The target is a bacterial DUF507 family protein.

Target sequence: MSAAISTVIEPLIRRKIFSTEEEAIRELLRDYILRQVSALQEEIAGFEQKYGMRFQQFSEYLHERSALLEKGDLSPEQRQTLGRAIMREEDDWLDWKAAQELLESWLGLREEVIS

Starting minibinder: SELEEYERKIEEAERRVRELAREVSGGPGSEKVRELAREALEVLESEPGPKERLVKVKMILEKIKRAIRDGLGGRVPEYEEQIEELLRMLDEIR

Structure prediction before any mutation:
């Protein structure tokens, strides 16, 4: 198993891009992890820009809007309009929550790999 | 081993999600529900990491459940029950 990995990495050592196989593996993993983290941070920043809030604030905002829908003395038309908007916001909330969970996972792995 | 058990649980859950998503994508319900089912199938086909697949599939199943409950998915109560079972399976995978 390690022989197959060494064969793949050997050109990088031969060309002096990395000094050792261990260094090569650590740097390549670091680079991959950083790319995953950056992509997720960009997605989260997109939601923050869209709503002008952080995730916790957005979650609270949705709770308050849902309360308005329950019994806000709205006409049937106003209730339907608010309900559709909330559904779109909840879809974003789920995407945002998923991005947060994945980001936490990658940051934890970074801590284990990159000391 | 724990890794083999984890992989087996993932394969079973993904198999069942794929089966449901194919049924939903070709079945009754709103276009939103069918589009979400197709999105789940795409995630299962294209996402390379099992953790990312599970998180995204779980999120999509939640969206389908909400769409069905709000009437946007039409009257498919049997899909809702199956989705809730699958969400429980996914929650148990570490």
């Amino acid at each position: 198993m390690s022989a197959a990995i060494s064969t793949v990495i050997e050109p990088l050592i031969r060309r002096k891009i990395f000094s050792t196989e261990e260094e090569a593996i650590r740097e390549l993993l670091r680079d991959y992890i950083l790319r995953q983290v950056s992509a997720l941070q960009e997605e989260i920043a997109g939601f923050e820009q869209k709503y002008g809030m952080r995730f916790q604030q957005f979650s609270e905002y949705l709770h308050e809007r849902s309360a308005l829908l329950e019994k806000g003395d709205l006409s049937p038309e106003q209730r339907q309009t608010l309900g559709r908007a909330i559904m779109r916001e909840e879809d974003d909330w789920l995407d945002w929550k998923a991005a947060q969970e994945l980001l936490e996972s990658w940051l934890g792995l970074r801590e284990e790999v990159i000391s | 081993s724990e890794l083999e058990e984890y992989e087996r649980k993932i394969e079973e859950a993904e198999r069942r999600v794929r089966e449901l998503a194919r049924e939903v994508s070709g079945g009754p319900g709103s276009e939103k529900v069918r589009e979400l089912a197709r999105e789940a199938l795409e995630v299962l086909e294209s996402e390379p990491g099992p953790k990312e697949r599970l998180v995204k599939v779980k999120m999509i199943l939640e969206k389908i459940k909400r769409a069905i409950r709000d009437g946007l998915g039409g009257r498919v109560p049997e899909y809702e029950e199956q989705i809730e079972e699958l969400l429980r399976m996914l929650d148990e995978i570490r």

Every structure and outcome here comes from computation, and none from a binding experiment.

## Step 1: Positions 59, 63 and 70

What happens when the starting binder, our first template, receives M59R, K63I and D70Y? Predicted binding is much weaker, and no reliable complex emerges. In the template's third helix, Met59 touches the target's Leu94 and Asp95, Lys63 forms a salt bridge with that aspartate, and Asp70 rests on the target's Met87. Isoleucine cannot form the bridge, which may contribute.

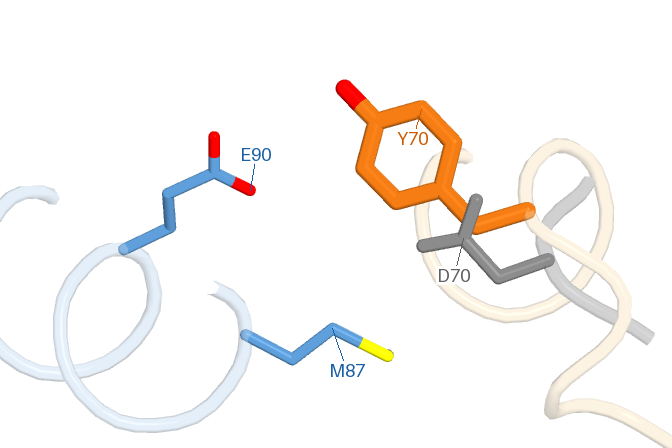
D70Y is overlaid on the template's pose near Met87 and Glu90, with the old side chain gray, the new one orange and target residues blue. Throughout, dashed lines are the polar contacts of just the one model drawn; a bond that most other predictions lack is treated as absent in the text.

## Step 2: Positions 62 and 70

How does the same helix take E62R and D70T? The modelled interface deteriorates. Arg62 lies against the target's Leu94 as glutamate did, but Thr70 only grazes the target's Met87, which the binder's Arg66 now reaches. Short, branched threonine may cover the methionine poorly, though either mutation could be responsible.

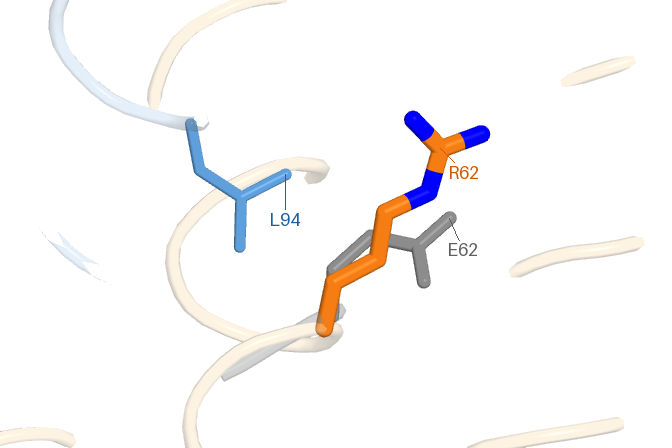
E62R is shown with the target's Leu94.

## Step 3: Positions 55 and 62

What if E62R comes with V55F instead? This pair is expected to reduce affinity sharply, and its placement on the target is uncertain. The binder's Val55, also in the third helix, makes a nonpolar contact with the target's Ala98 and Leu102. A phenyl ring may fit that spot less well than compact valine.

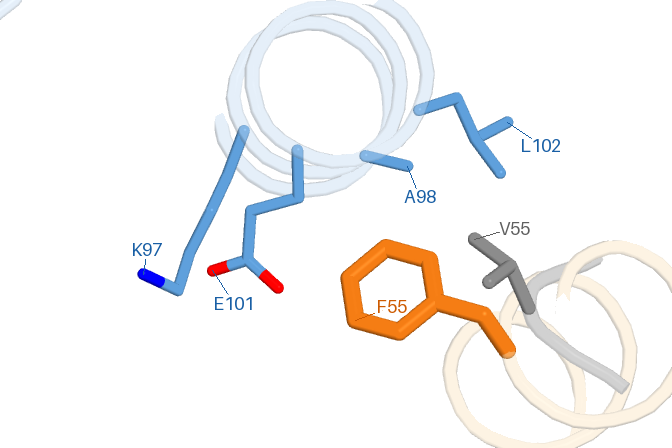
V55F is shown with the target's Lys97, Ala98, Glu101 and Leu102.

## Step 4: Positions 52, 62 and 66

What do three ring side chains, E52Y, E62H and R66Y, do along this helix? They are expected to hurt badly, leaving no dependable binding geometry. The binder's Glu52 and Glu62 touch the target's Leu102 and Leu94, respectively, while its Arg66 pairs with the target's Glu90. Tyrosine cannot supply that positive charge, one plausible cost.

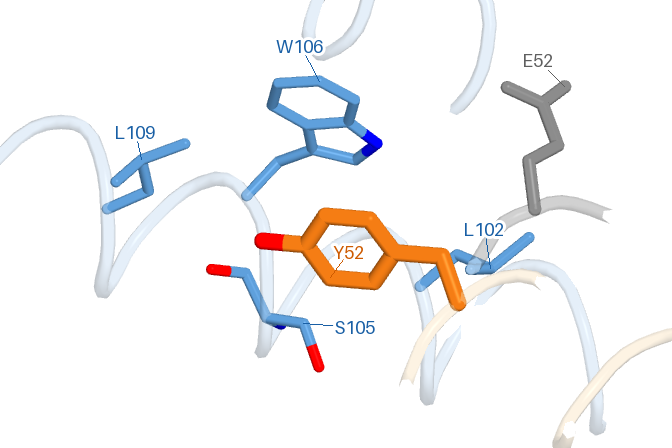
E52Y is shown with the target's Leu102, Ser105, Trp106 and Leu109.

## Step 5: Positions 35, 59 and 72

Where do E35K, M59K and L72E take the design? Predicted binding is stronger, and this becomes the template. Lys59 trades methionine's contact with the target's Leu94 for one with Ala98, and adds a salt bridge to Asp95. The binder's Arg66 also gains a bridge to the target's Asp91.

Position 35, in the second helix, makes no lasting contact either way, and loop position 72 lets go of the target's Met87. Better charge pairing is a likely explanation, although arginine at 59 did not rescue step 1.

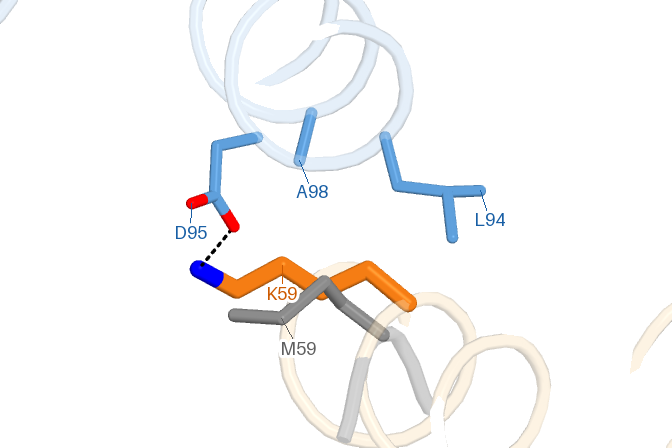
M59K is shown with the target's Leu94, Asp95 and Ala98.

## Step 6: Positions 62 and 63

How do the less polar side chains of E62M and K63Y fare? The modelled interface deteriorates severely, with no convincing arrangement of the two proteins. Both binder positions touch the target's Leu94, which might suit such residues. But Lys63 also touches the target's Asp91 and bridges to Asp95, and tyrosine is probably a poor partner for these acids.

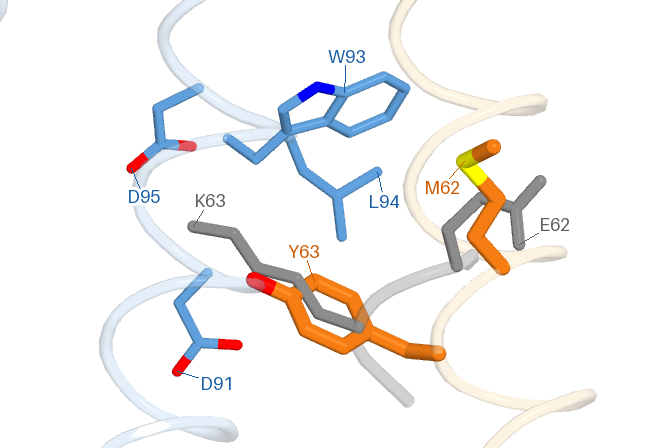
K63Y and E62M are shown with the target's Asp91, Trp93, Leu94 and Asp95.

## Step 7: Positions 54, 62 and 66

What follows from L54I, E62K and R66K? They are expected to enhance affinity, and all three enter the template. Lys66 keeps arginine's salt bridges to the target's Glu90 and Asp91, while also packing against Met87 and hydrogen bonding to its backbone. Lys62 stays on the target's Leu94, and position 54 has no persistent contact before or after.

The added contacts of Lys66 may matter. So may removing an acid near an acidic surface, though E62R in step 2 shows that this guarantees no gain.

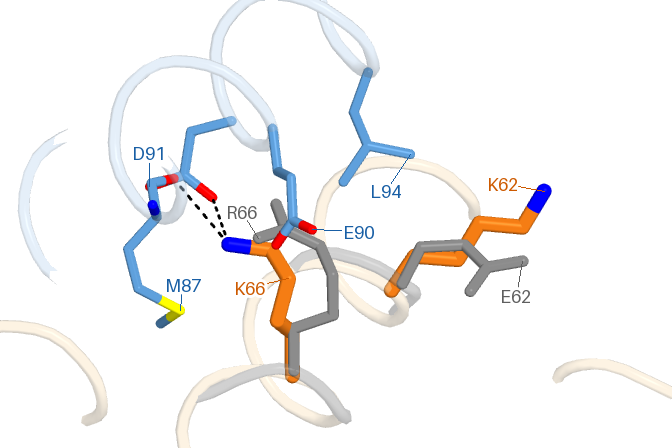
R66K and E62K are shown with the target's Met87, Glu90, Asp91 and Leu94.

## Step 8: Positions 32, 51 and 52

How does the new template respond to K32S, K51M and E52D? Predicted binding is far weaker, and the complex is poorly defined. Serine removes the charge through which Lys32, in the binder's second helix, pairs with the target's Asp91. Aspartate may be too short to copy Glu52, which now touches the target's Leu102 and Trp106 and hydrogen bonds to the latter. The binder's Lys51 only brushes the target's Ser105.

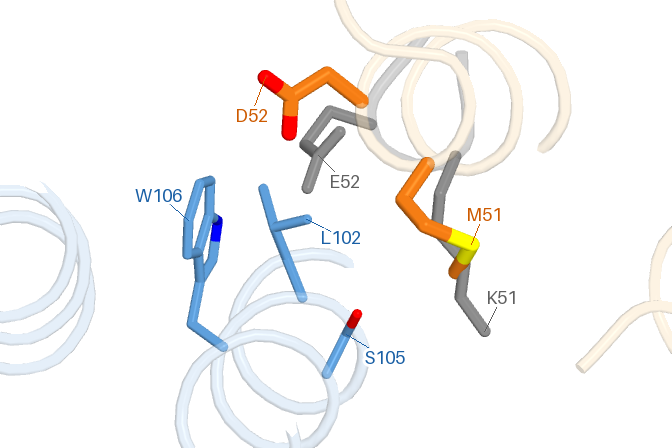
E52D and K51M are shown with the target's Leu102, Ser105 and Trp106.

## Step 9: Positions 51 and 72

What about K51D and E72M, at the binder's margins? These are expected to hurt greatly, and no trustworthy complex results. With Lys51 scarcely reaching the target's Ser105 and Glu72 making no stable contact, the contacts do not explain so large a loss.

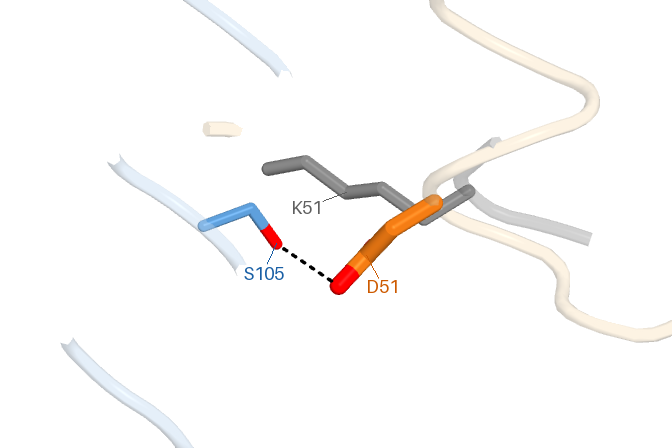
K51D is shown with the target's Ser105.

## Step 10: Positions 59 and 70

What is the effect of K59P with D70N? The modelled interface deteriorates drastically, leaving the binder's position unresolved. Proline gives up Lys59's bridge to the target's Asp95 and tends to disrupt helices, since it lacks a backbone amide hydrogen. It is a likelier cause than the similarly sized asparagine replacing Asp70 beside the target's Met87.

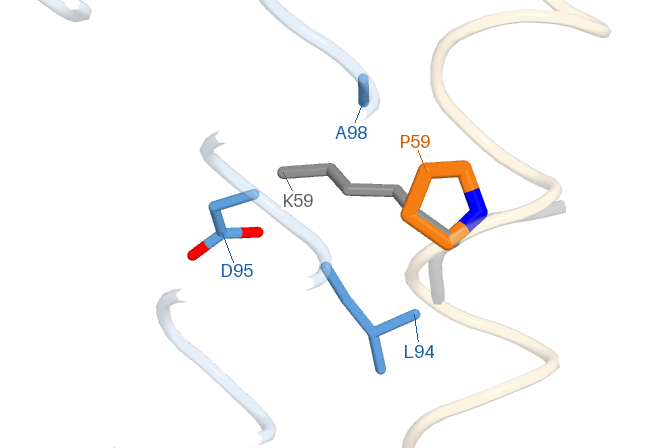
K59P is overlaid on the template's pose near the target's Leu94, Asp95 and Ala98.

## Step 11: Positions 56 and 59

How do the aromatics of K56Y and K59W compare with lysines? They are expected to reduce affinity greatly, and yield no credible docking. The binder's Lys56 lies on the target's Leu102, and its Lys59 on Asp95 and Ala98. Rings offer more nonpolar surface, but here they may crowd the interface while sacrificing a salt bridge.

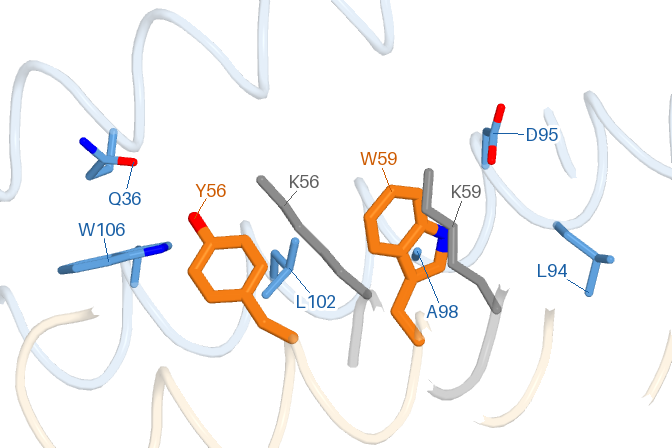
K59W and K56Y are shown with the target's Gln36, Leu94, Asp95, Ala98, Leu102 and Trp106.

## Step 12: Positions 52 and 59

What comes of E52M and K59G? Predicted binding weakens dramatically, with no well-supported complex. Methionine cannot reproduce Glu52's hydrogen bond to the target's Trp106. Glycine removes the side chain that reaches the target's Asp95 and Ala98, and may loosen the binder's helix too.

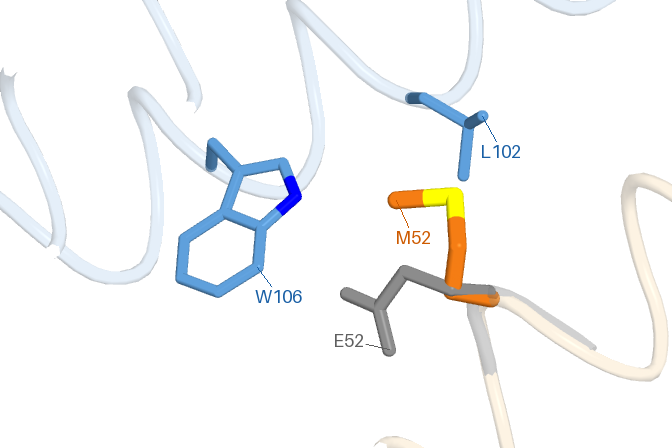
E52M is overlaid on the template's pose near the target's Leu102 and Trp106.

## Step 13: Positions 51, 55 and 56

How much do the fairly conservative K51M, V55I and K56R matter? The modelled interface deteriorates heavily, and the binding mode becomes uncertain. The binder's Val55 and Lys56 share the target's Leu102, so enlarging both might upset a close fit. Replacing Lys51, near the target's Ser105, could also contribute.

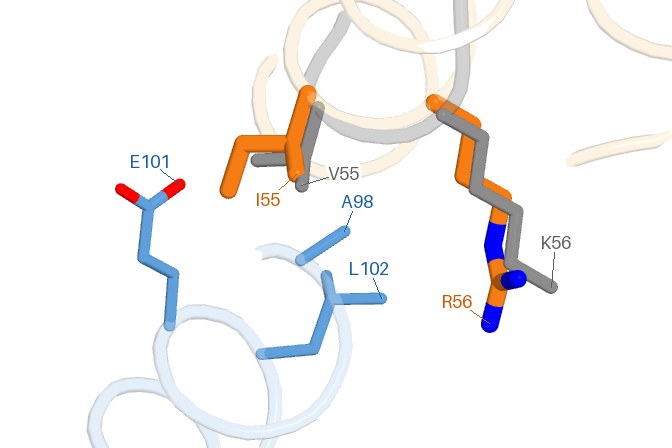
V55I and K56R are shown with the target's Ala98, Glu101 and Leu102.

## Step 14: Positions 52 and 63

What happens when E52K and K63Q shift a positive charge along the helix? This is expected to hurt considerably, and no secure placement is found. Glutamine cannot maintain Lys63's salt bridge to the target's Asp95, while lysine cannot accept a hydrogen bond from the target's Trp106 as Glu52 can. Where the charge sits appears to matter.

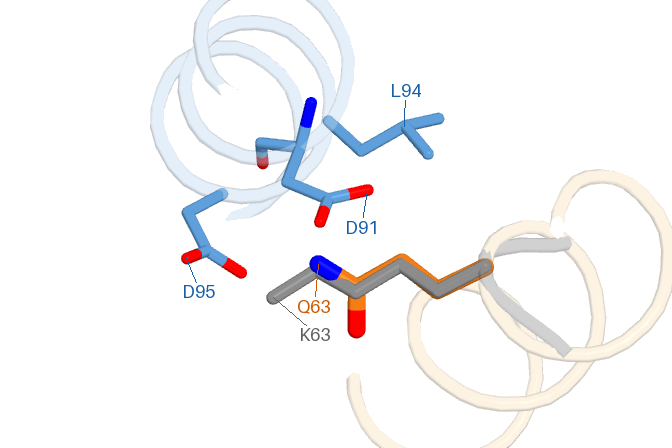
K63Q is overlaid on the template's pose near the target's Asp91, Leu94 and Asp95.

## Step 15: Positions 54, 55 and 66

How does the template handle I54V, V55R and K66R? Predicted binding is much weaker, without a reliable geometry. Arg55 puts a long, charged side chain where valine meets the target's nonpolar Ala98 and Leu102. That seems the likeliest problem, since the binder's Ile54 makes no regular contact and earlier templates carried Arg66 beside the target's Glu90.

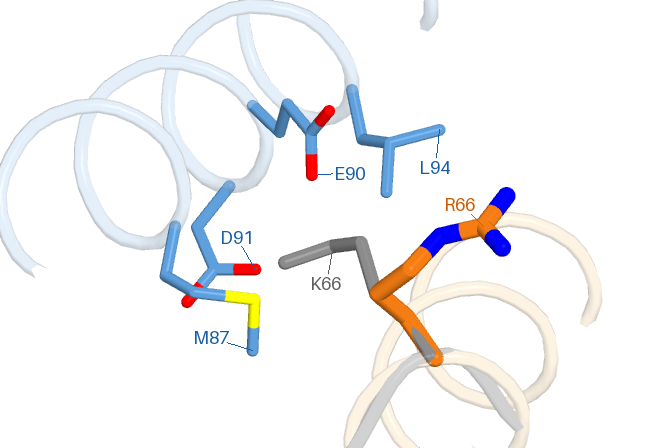
K66R is overlaid on the template's pose near the target's Met87, Glu90, Asp91 and Leu94.

## Step 16: Positions 70 and 94

What changes with D70H and R94Q? The modelled interface improves, and both join the template. His70 packs against the target's Met87 as aspartate did, while the binder's terminal residue 94 has no consistent contact in either form. Histidine may suit methionine better and removes a negative charge near the target's acids, but the contacts alone do not explain the gain.

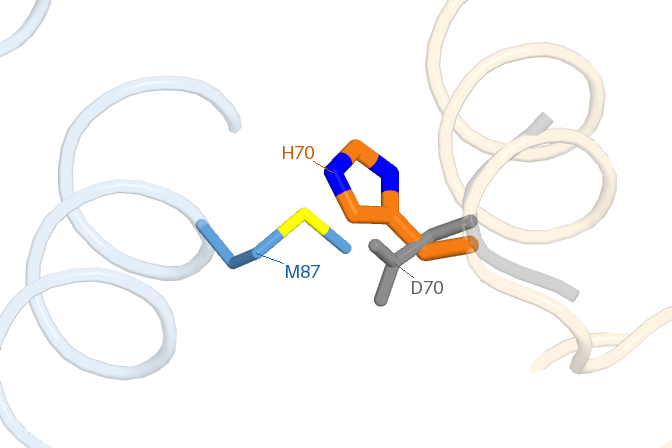
D70H is shown with the target's Met87.

## Step 17: Positions 32, 55 and 67

What do K32Q, V55E and A67Y bring? They are expected to reduce affinity steeply, and the complex cannot be modelled with confidence. Gln32 forfeits the salt bridge to the target's Asp91, and Glu55 brings charge to the contact with Ala98 and Leu102. The binder's Ala67, in the third helix, just skims the target's Met87 and may leave too little room for tyrosine.

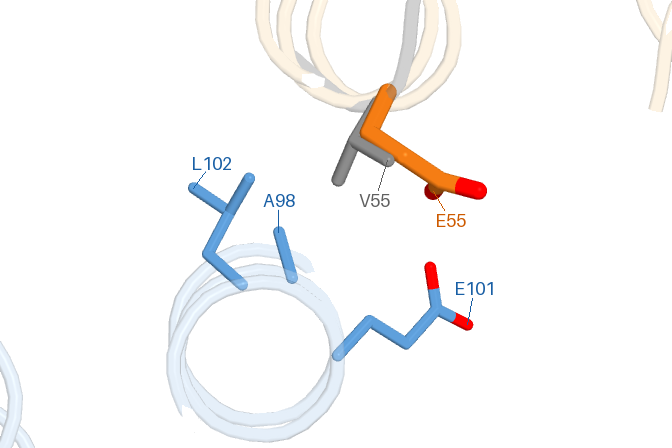
V55E is overlaid on the template's pose near the target's Ala98, Glu101 and Leu102.

## Step 18: Positions 52 and 67

What if E52K is paired with A67M? Predicted binding is again far weaker, with no clear docking arrangement. In this template Glu52 touches the target's Leu102 and Trp106 without a steady hydrogen bond, so losing that bond is an insufficient explanation. Charge reversal or added bulk near the target's Met87 could be responsible.

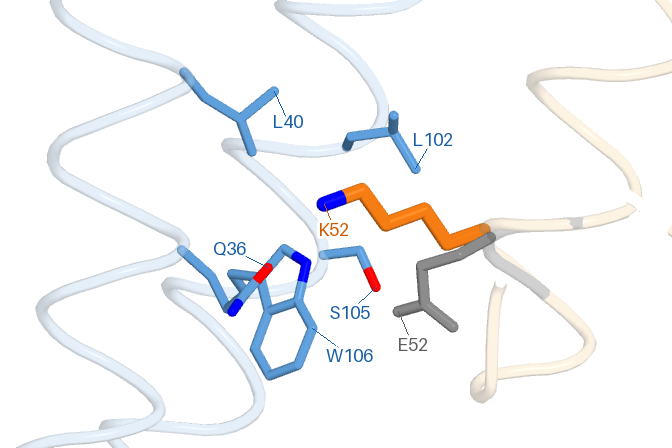
E52K is overlaid on the template's pose near the target's Gln36, Leu40, Leu102, Ser105 and Trp106.

## Step 19: Positions 38, 55 and 66

What results from R38E, V55A and K66R? The modelled interface deteriorates greatly, though its contacts can still be traced. Ala55 keeps the target's Leu102 but loses Ala98, and the binder's Glu52 and Lys56 slip off Leu102. Arg66 retains its salt bridges and backbone hydrogen bond but no longer packs on the target's Met87. Position 38, in the second helix, makes no lasting contact either way.

New hydrogen bonds from the binder's Lys51 and Glu52 to the target's Ser105 and Trp106, respectively, apparently cannot offset the lost packing.

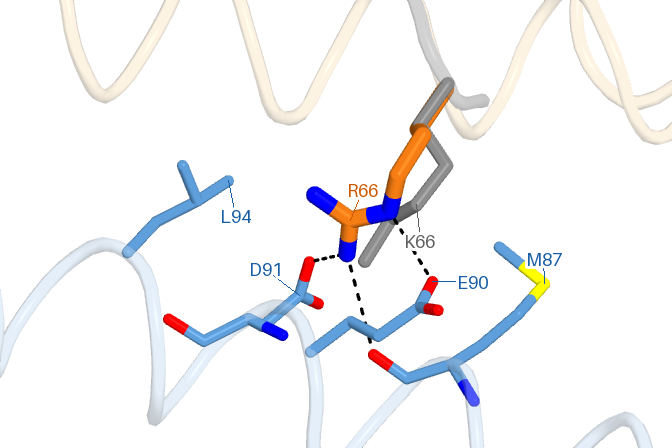
K66R is shown with the target's Met87, Glu90, Asp91 and Leu94.

## What the predictions favor

The best design comes from step 16 and carries E35K, L54I, M59K, E62K, R66K, D70H, L72E and R94Q. Its interface is modelled with confidence, and its predicted binding is much stronger than the starting design's.

Final sequence: SELEEYERKIEEAERRVRELAREVSGGPGSEKVRKLAREALEVLESEPGPKERIVKVKKILKKIKKAIRHGEGGRVPEYEEQIEELLRMLDEIQ

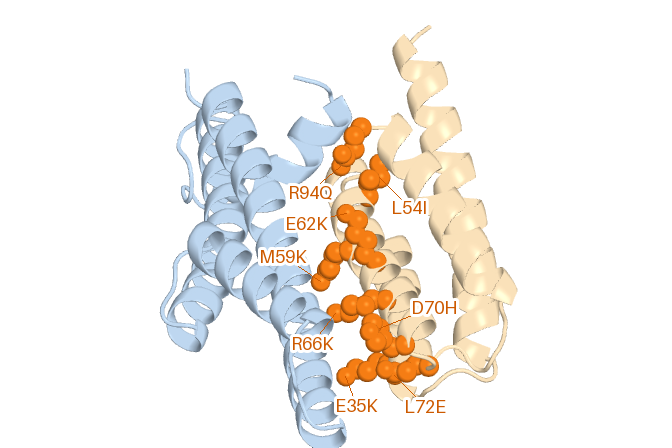
The final complex shows the target in pale blue and the binder in pale orange, with side chains that differ from the start as orange spheres.

Because mutations always came in groups, preferences at individual positions are inferences. The predictions favor a binder helix that meets the target's acidic stretch with lysines: Lys59 and Lys63 for Asp95, and Lys66 for Glu90 and Asp91, supported by Lys32 from the neighboring helix. Lysine's hydrocarbon stem also provides packing, as with the binder's Lys62 and Lys63 on the target's Leu94, and its Lys56 on Leu102.

Against the target's Ala98 and Leu102, the models favor valine at binder position 55 over larger, smaller or charged replacements. At one end, they favor the binder's Glu52 against the target's Leu102 and Trp106, with Lys51 beside Ser105. At the other, they favor His70 and a small Ala67 near the target's Met87.

The predictions argue against removing the salt-bridging lysines, putting proline or glycine in the middle of the binding helix, or loading its face with phenylalanine, tyrosine or tryptophan.